Target, a YrhB domain-containing protein from Streptomyces: MLNHGEALRVAEALLQQERGPYDPELVIDYENAEIRGGLLIAPFNSPEYLESRDPQDMLLDCWPILVDLKSGKARLGTIEDRQLWQEE

Starting binder, a nanobody: QVQLQESGGGLVQAGGSLRLSCAASGTTIEFYLTGWYRQAPGKEREFVAAISRYGETLYADSVKGRFTISRDNAKNTVYLQMNSLKPEDTAVYYCAVGRGRFRSIRDFNYWGQGTQVTVSS

Co-folded model of the target and the binder:
């Protein structure tokens, strides 16, 4: 079972693997990463947006990375996963 | 090689309508952020409208309720329907694409050559 630091390293690796040749720099929003229900939920965006929090800097379609703590498997979230990171 | 070709500009009287088209080649715009900017003489280029890959739209306050952005994926074309035109809308209108999975409206990486829209009183 992954601890928080191990899960973040998995998320970082996936993020760089998913970055395409036309994509800007992508970084994990560590301050808003959280563990829920056996998942690490790791938001990400551009360094510019994480610093400014200006909506015009926000990269669109950046759904949090999901890391299953038991299996160690990770994937990018999709809009269909939004209940995993929304307040109940 | 990504190319964007705007069309549909011209001269129109205030209160009139125009529809701008932007035909893309070298990329499939269905998967990318696409938008319109405009630039009036002596002014900075300003954001007008954008549509995300999932169909979410964003508009500048100055055009909300008057302009509508849309996309025809079969024609690989984005449109800007401009209604209730004002002289203040006079500008060169540029189509833009953010090729890449993750882009902001400040980070378009491909631009068209522009089409002139002139609104007379």
């Amino acid at each position: 079972m992954l601890n928080h630091g191990e899960a973040l390293r998995v998320a970082e690796a996936l993020l760089q693997q998913e970055r395409g040749p036309y994509d800007p720099e992508l970084v994990i929003d560590y301050e808003n990463a959280e563990i829920r229900g056996g998942l690490l939920i790791a938001p990400f965006n551009s360094p510019e947006y994480l610093e400014s929090r200006d909506p015009q800097d926000m990269l669109l379609d950046c759904w949090p990375i999901l890391v299953d703590l038991k299996s160690g498997k990770a994937r990018l979230g999709t809009i269909e996963d939004r209940q995993l990171w929304q307040e109940e | 090689q990504v190319q964007l070709q705007e069309s549909g500009g011209g001269l129109v009287q205030a209160g009139g309508s125009l529809r701008l088209s932007c035909a893309a080649s070298g990329t499939t715009i269905e998967f990318y952020l696409t938008g319109w900017y405009r630039q009036a003489p002596g002014k900075e280029r300003e954001f007008v409208a954008a549509i995300s890959r999932y169909g979410e739209t964003l508009y500048a306050d100055s055009v909300k309720g008057r302009f509508t952005i849309s996309r025809d994926n079969a024609k690989n074309t984005v449109y800007l329907q401009m209604n209730s035109l004002k002289p203040e809308d006079t500008a060169v209108y540029y189509c833009a694409v953010g090729r890449g999975r993750f882009r902001s409206i400040r980070d378009f990486n491909y631009w068209g050559q522009g089409t002139q829209v002139t609104v007379s009183s």

The site lay mostly on target loops, mixing acidic residues (Glu18, Asp23, Asp54, Asp57, Asp61) with hydrophobic ones (Leu26, Phe44, Leu59, Leu60, Trp63). The nanobody met it mainly through CDR3 and CDR2. Numbering is sequential along each chain and follows no antibody scheme. All structures and outcomes were computed, and none was measured.

Step 1 was Phe102→Val/Arg103→Leu in CDR3. Phe102 had rested against target Asp23, Leu26, Phe44, Leu59, Asp61 and Cys62, while Arg103 hydrogen-bonded to the backbones of target Tyr22 and Leu60. Predicted binding deteriorated, and the starting design remained the template. The variant could not be placed reliably. Valine was probably too small to replace the ring, though either substitution could have been responsible.

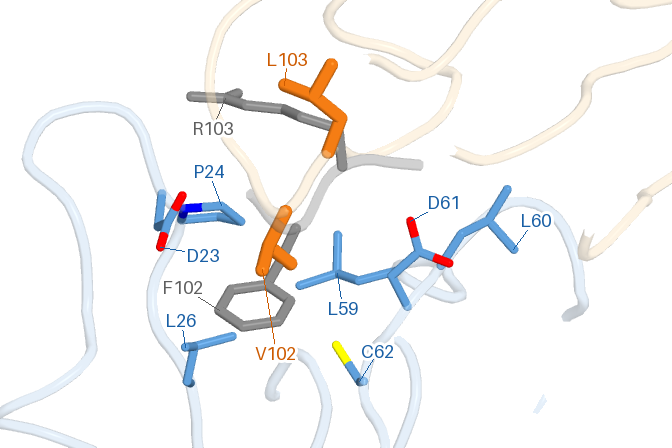
Phe102→Val/Arg103→Leu near target Asp23, Leu26 and Leu60, with old side chains gray, new ones orange and target residues blue. These views use one predicted model apiece and draw its polar contacts as dashes; the text follows the consensus of the predictions, so the two can differ.

Step 2, Leu33→Gly, removed a CDR1 side chain that lay against target Leu60. This seemed to hurt modelled binding and was dropped. No dependable binding geometry emerged, but losing a hydrophobic contact and loosening the backbone were both plausible costs.

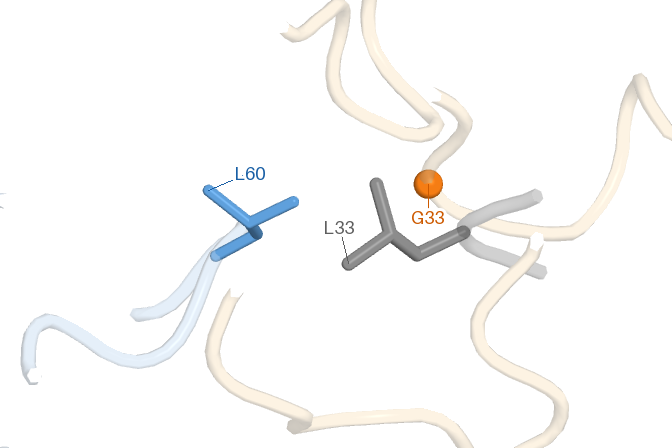
Leu33→Gly beside target Leu60.

Step 3 modelled Ser104→His, at a CDR3 position touching target Asp57 and Leu59. It appeared to impair predicted binding, so serine stayed. The resulting complex was uncertain; an imidazole ring may have been too bulky for the space.

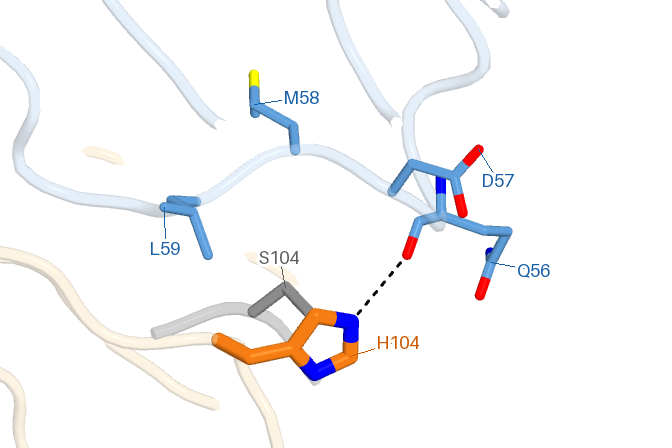
Ser104→His with target residues Gln56 through Leu59.

Step 4 was Glu56→Gln in CDR2, where the binder's carboxylate had sat close to that of target Asp61. The computed hold became tighter, and the variant became the template. The glutamine only grazed target Met58, Leu60, Asp61 and Trp63, and binder Leu33 lost its contact with target Leu60. The gain therefore probably came from relieving charge repulsion with a neutral side chain of similar size.

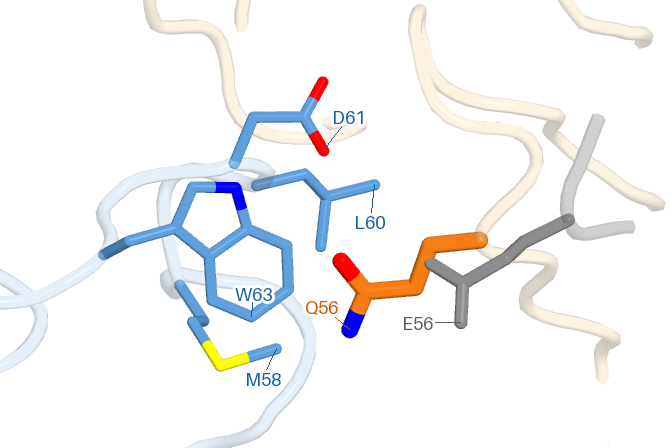
Glu56→Gln among target Met58, Leu60, Asp61 and Trp63.

Step 5, Ile105→Val, trimmed a CDR3 residue that leaned on target Gln56. Predicted binding improved greatly, and the substitution was carried forward. Valine kept that contact, and binder framework residue Phe47 now reached the same glutamine. Binder Arg101 gained a hydrogen bond to the backbone of target Glu18, binder Phe102 exchanged target Leu59 for Pro24, and both lost their backbone hydrogen bonds to target Asp23. The smaller side chain may have let the whole loop settle more comfortably.

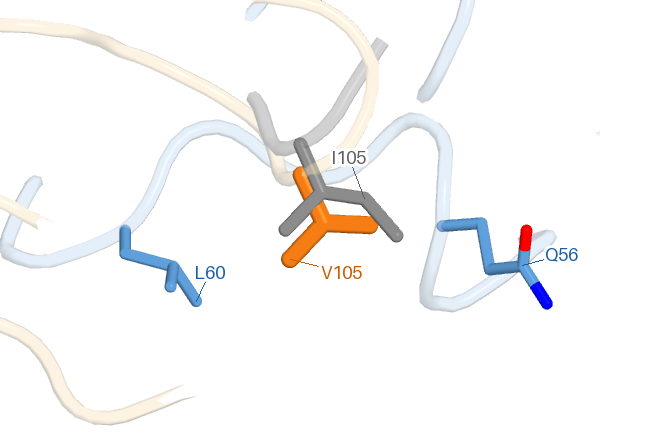
Ile105→Val near target Gln56 and Leu60.

Step 6 was Arg101→Asp/Phe102→Met. Arg101 had formed salt bridges with target Glu18 and Asp23, and Phe102 had covered a patch made of target Asp23, Pro24, Leu26, Phe44 and Cys62. The pair seemed to hurt modelled binding badly and was discarded. No trustworthy placement was found. Putting a negative charge beside target carboxylates was a likely cause, and flexible methionine may also have been a poor stand-in for a flat ring.

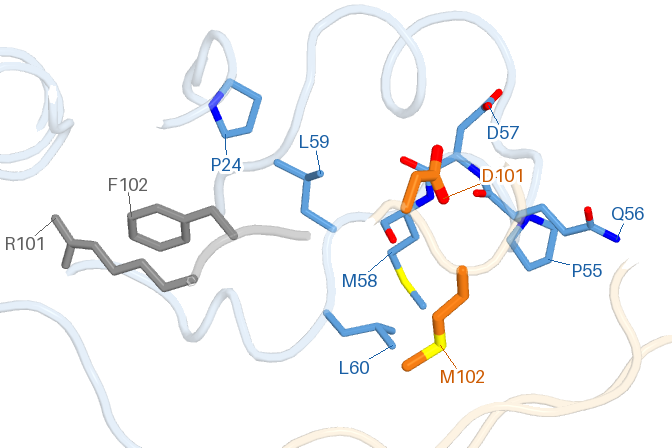
Arg101→Asp/Phe102→Met laid onto the earlier design's pose, with target Pro24 and Pro55 through Leu60.

Step 7 modelled Ser52→Ile/Tyr54→Ile in CDR2. Ser52 had touched target Leu60 and hydrogen-bonded to target Asp61, against which Tyr54 also lay. The pair appeared to impair predicted binding severely and was not kept. The binder shifted, leaving its Ile52 without a stable partner and its Ile54 against target Trp63, while binder Arg53, Gln56 and Ser104 each lost contacts. Isol, hydrophobic side chains probably suited the target aspartate less well than the hydroxyl-bearing ones had.

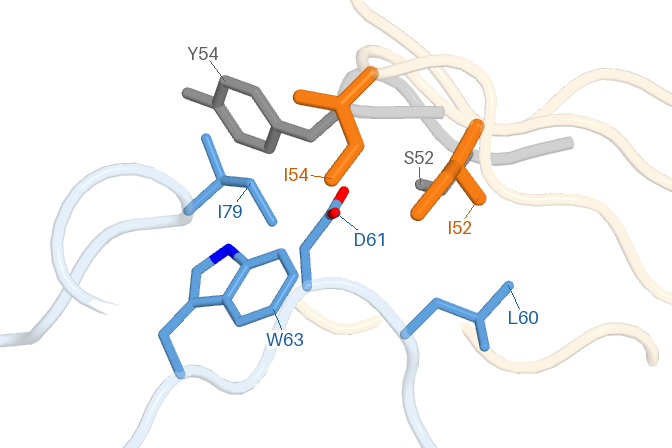
Ser52→Ile/Tyr54→Ile with target Leu60, Asp61, Trp63 and Ile79.

Step 8, Arg101→Ser, changed only the arginine that bridged target Glu18 and Asp23. It left the computed hold much looser, and the template stood. The binder moved, and the serine merely brushed target Leu59. This suggested that a long, positively charged side chain helped anchor CDR3 at the acidic edge of the site.

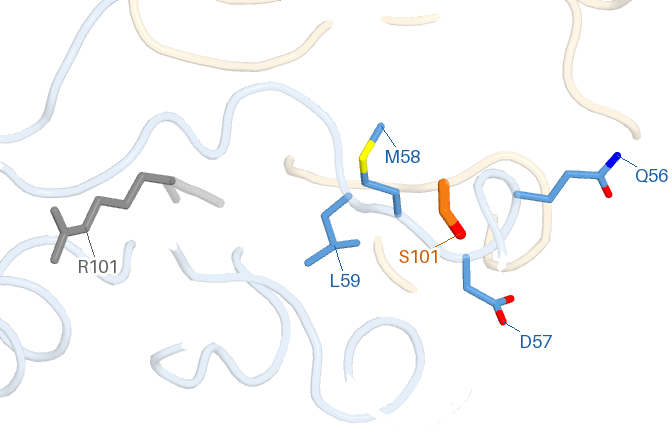
Arg101→Ser near target Gln56 through Leu59, with the old binder laid onto the new pose.

Step 9 was Arg101→Lys/Phe102→Asp, replacing both the partner of target Glu18 and Asp23 and the ring over target Leu26 and Phe44. Predicted binding deteriorated sharply, and neither substitution was retained. Neither new residue held a lasting contact. The displaced binder made new contacts with target Leu60 and Trp63 but lost those of its Arg53 and Ser104. Aspartate was probably unwelcome on a largely hydrophobic patch flanked by acids, so this step could not show whether lysine alone would serve.

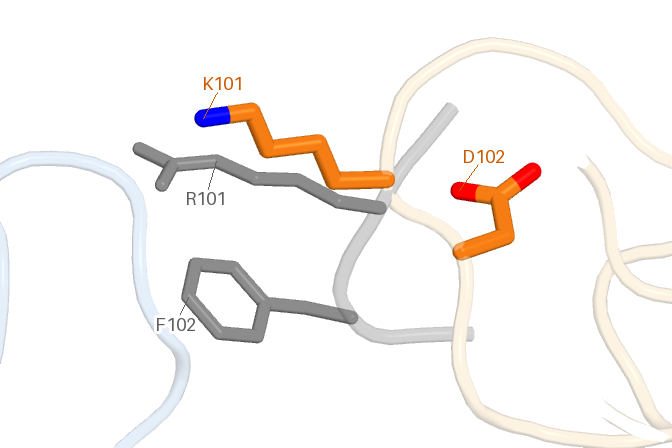
Arg101→Lys/Phe102→Asp, with the old binder laid onto the new pose and no target residue near enough to draw.

Step 10 was Arg103→Trp/Arg106→Tyr. Arg103 had paired backbone to backbone with target Leu60, and Arg106 had formed salt bridges with target Asp54 and Asp57 while resting on target Gln56. The change seemed very harmful to modelled binding and was set aside. The binder's position was unresolved. Aromatic rings could not have supplied those salt bridges, and their bulk may have added to the penalty.

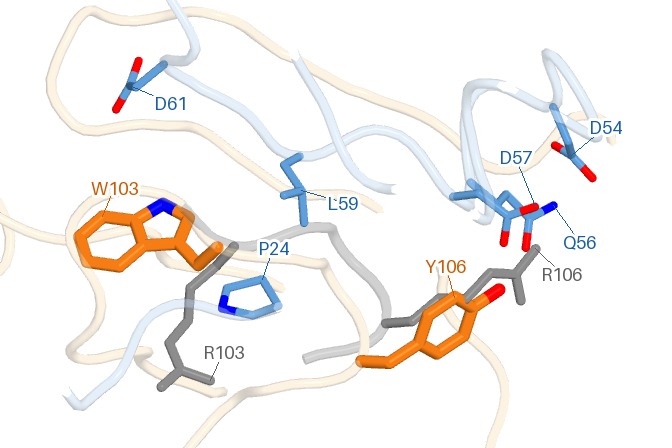
Arg103→Trp/Arg106→Tyr near target Pro24, Asp54, Asp57 and Asp61.

Step 11 modelled Arg53→Lys/Leu58→Ala in CDR2. The backbone of Arg53 had hydrogen-bonded to target Asp61, and Leu58 had touched target Pro55. The pair appeared to impair predicted binding heavily, and the template was unchanged. With no reliable complex to inspect, lost packing on the proline was only one possible explanation.

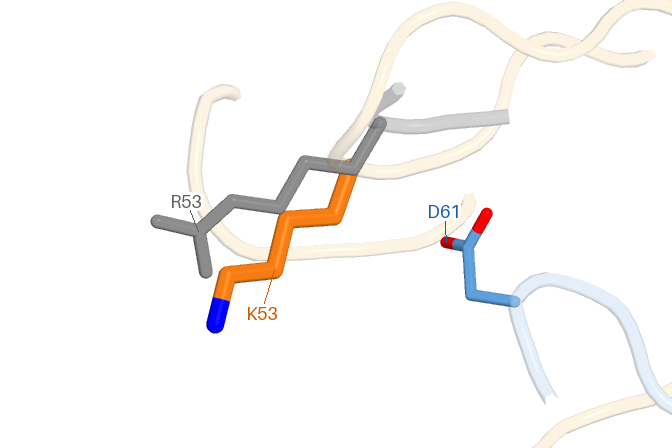
Arg53→Lys beside target Asp61.

Step 12 was Gly55→Asp/Phe102→Tyr. Gly55 in CDR2 had no consistent target contact, whereas Phe102 sat on target Asp23, Pro24, Leu26, Phe44 and Cys62. The computed hold grew tighter, and both substitutions entered the template. Tyrosine covered the same residues, the aspartate found no stable partner, and binder Gln56 lost its contact with target Leu60. The patch evidently accepted another six-membered ring, but the contacts did not explain the gain or assign it to either substitution.

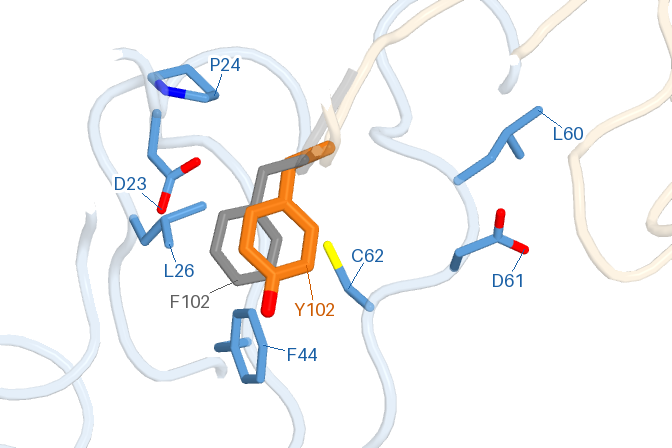
Phe102→Tyr with target Asp23, Pro24, Leu26, Phe44 and Cys62.

Step 13, Arg106→Asn, replaced the arginine paired with target Asp54 and Asp57. Predicted binding deteriorated greatly, so arginine stayed. Asparagine hydrogen-bonded to the backbone of target Gln56, which apparently fell well short of compensating for the salt bridges.

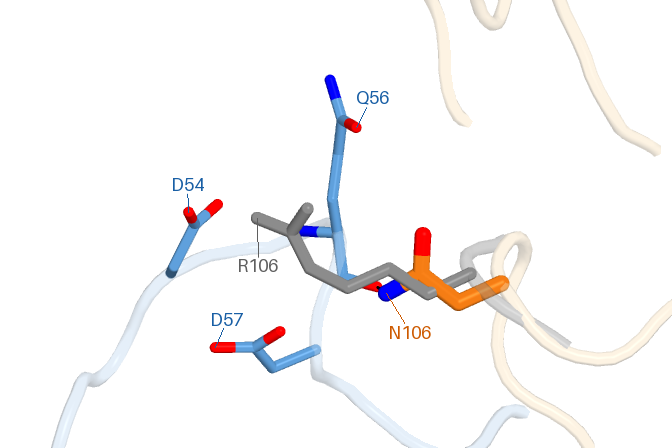
Arg106→Asn with target Asp54, Gln56 and Asp57.

Step 14, Val105→Ile, restored the starting residue at the position facing target Gln56. It seemed to hurt modelled binding badly, and valine was retained. Isoleucine touched the same glutamine, and binder Arg103 even regained its hydrogen bond to the backbone of target Tyr22. The contacts did not account for the loss, but together with step 5 it suggested that room here was tight.

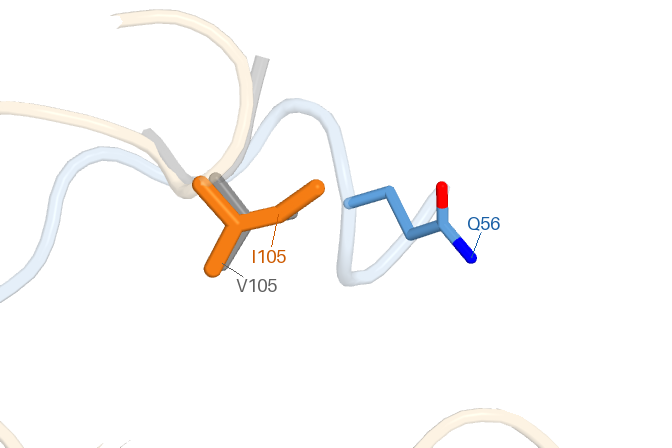
Val105→Ile beside target Gln56.

Step 15 modelled Tyr102→His, changing the ring spread across target Asp23, Pro24, Leu26, Phe44 and Cys62. It appeared to impair predicted binding severely and was rejected. Histidine reached only target Pro24, Phe44 and Cys62, and binder Gln56 lost a hydrogen bond to the backbone of target Asp61. The smaller, more polar ring probably covered the patch too poorly.

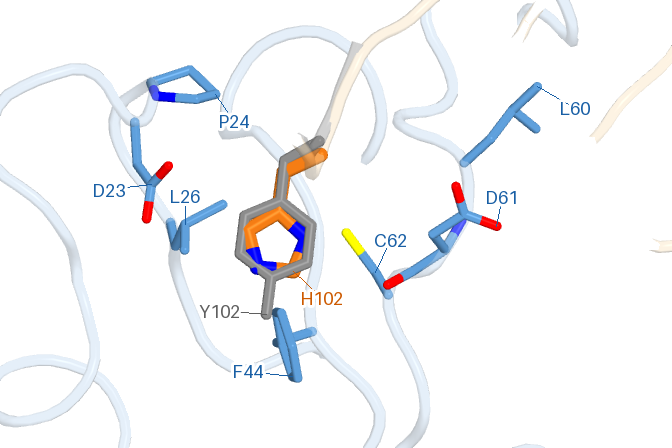
Tyr102→His among target Asp23, Pro24, Leu26, Phe44 and Cys62.

Step 16 was Gln56→Ala/Val105→Leu. Binder Gln56 had bonded to the backbone of target Asp61 and lain against target Trp63, while Val105 touched the target's own Gln56. The computed hold became far looser, and the pair was dropped. Alanine made no lasting contact. Leucine kept the packing and added a backbone hydrogen bond to target Gln56, but binder Phe47 and Leu58 came away from target Gln56 and Pro55, respectively. Crowding at position 105 would fit the isoleucine results, although losing the glutamine may have mattered as much.

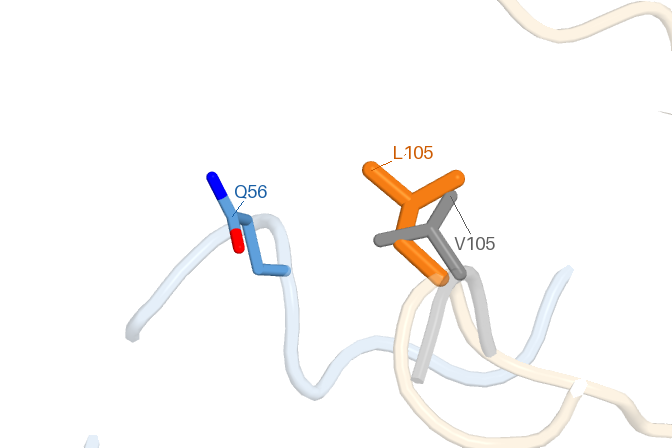
Val105→Leu beside target Gln56.

Step 17 was Gly98→Ala/Asn109→Glu, at CDR3 positions without consistent target contacts. Predicted binding improved, and both substitutions were kept. Neither new residue engaged the target, though binder Arg103 recovered its hydrogen bond to the backbone of target Tyr22. That bond had also appeared in step 14, so it was no guarantee of a gain. An indirect effect on loop shape was possible, from either substitution or both.

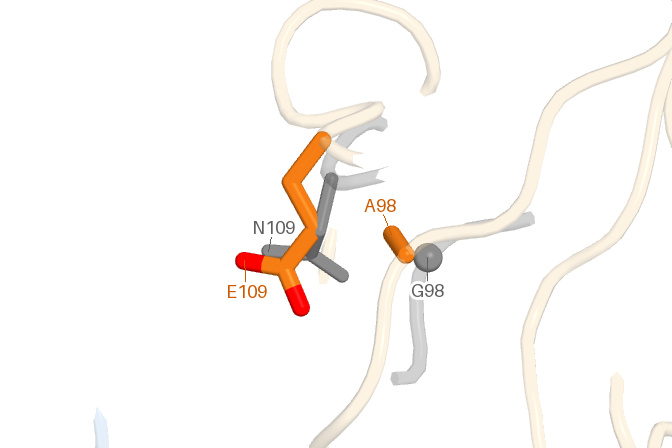
Gly98→Ala/Asn109→Glu, with no target residue close enough to draw.

The step 17 design was the best overall, with predicted binding far better than at the start. It carried Gly55→Asp, Glu56→Gln, Gly98→Ala, Phe102→Tyr, Ile105→Val and Asn109→Glu, and its interface was modelled with confidence.

Final binder: QVQLQESGGGLVQAGGSLRLSCAASGTTIEFYLTGWYRQAPGKEREFVAAISRYDQTLYADSVKGRFTISRDNAKNTVYLQMNSLKPEDTAVYYCAVARGRYRSVRDFEYWGQGTQVTVSS

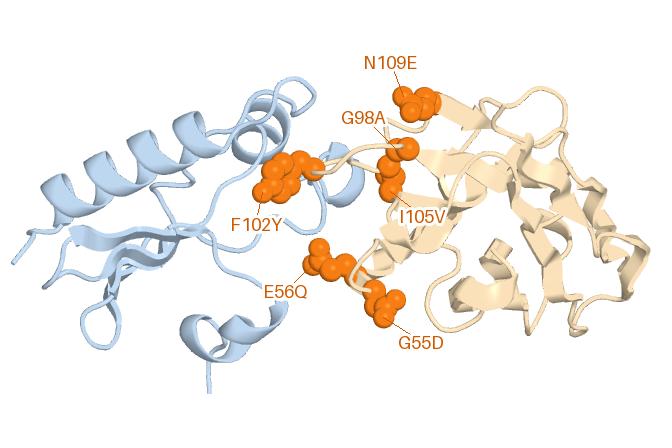
The whole final complex, with the target pale blue, the binder pale orange and side chains that differ from the start as orange spheres.

The predictions favored a binder whose CDR3 set a large aromatic ring between positively charged anchors. Tyrosine or phenylalanine at binder position 102 covered the target patch around Pro24, Leu26, Phe44 and Cys62. Binder Arg101 engaged target Glu18 and Asp23, and binder Arg106 paired with target Asp54 and Asp57. Between them, binder Arg103 bonded to the target backbone, and compact residues did best at 104 (serine) and 105 (valine).

Around target Asp61, the predictions favored neutral side chains able to form hydrogen bonds: binder Ser52, Tyr54 and Gln56. Binder Leu33, Phe47 and Leu58 supplied hydrophobic packing against target Leu60, Gln56 and Pro55, respectively. Single substitutions argued most clearly against glycine at binder position 33, an acid at 56, short neutral residues at 101 or 106, histidine at 102, and extra bulk at 104 or 105.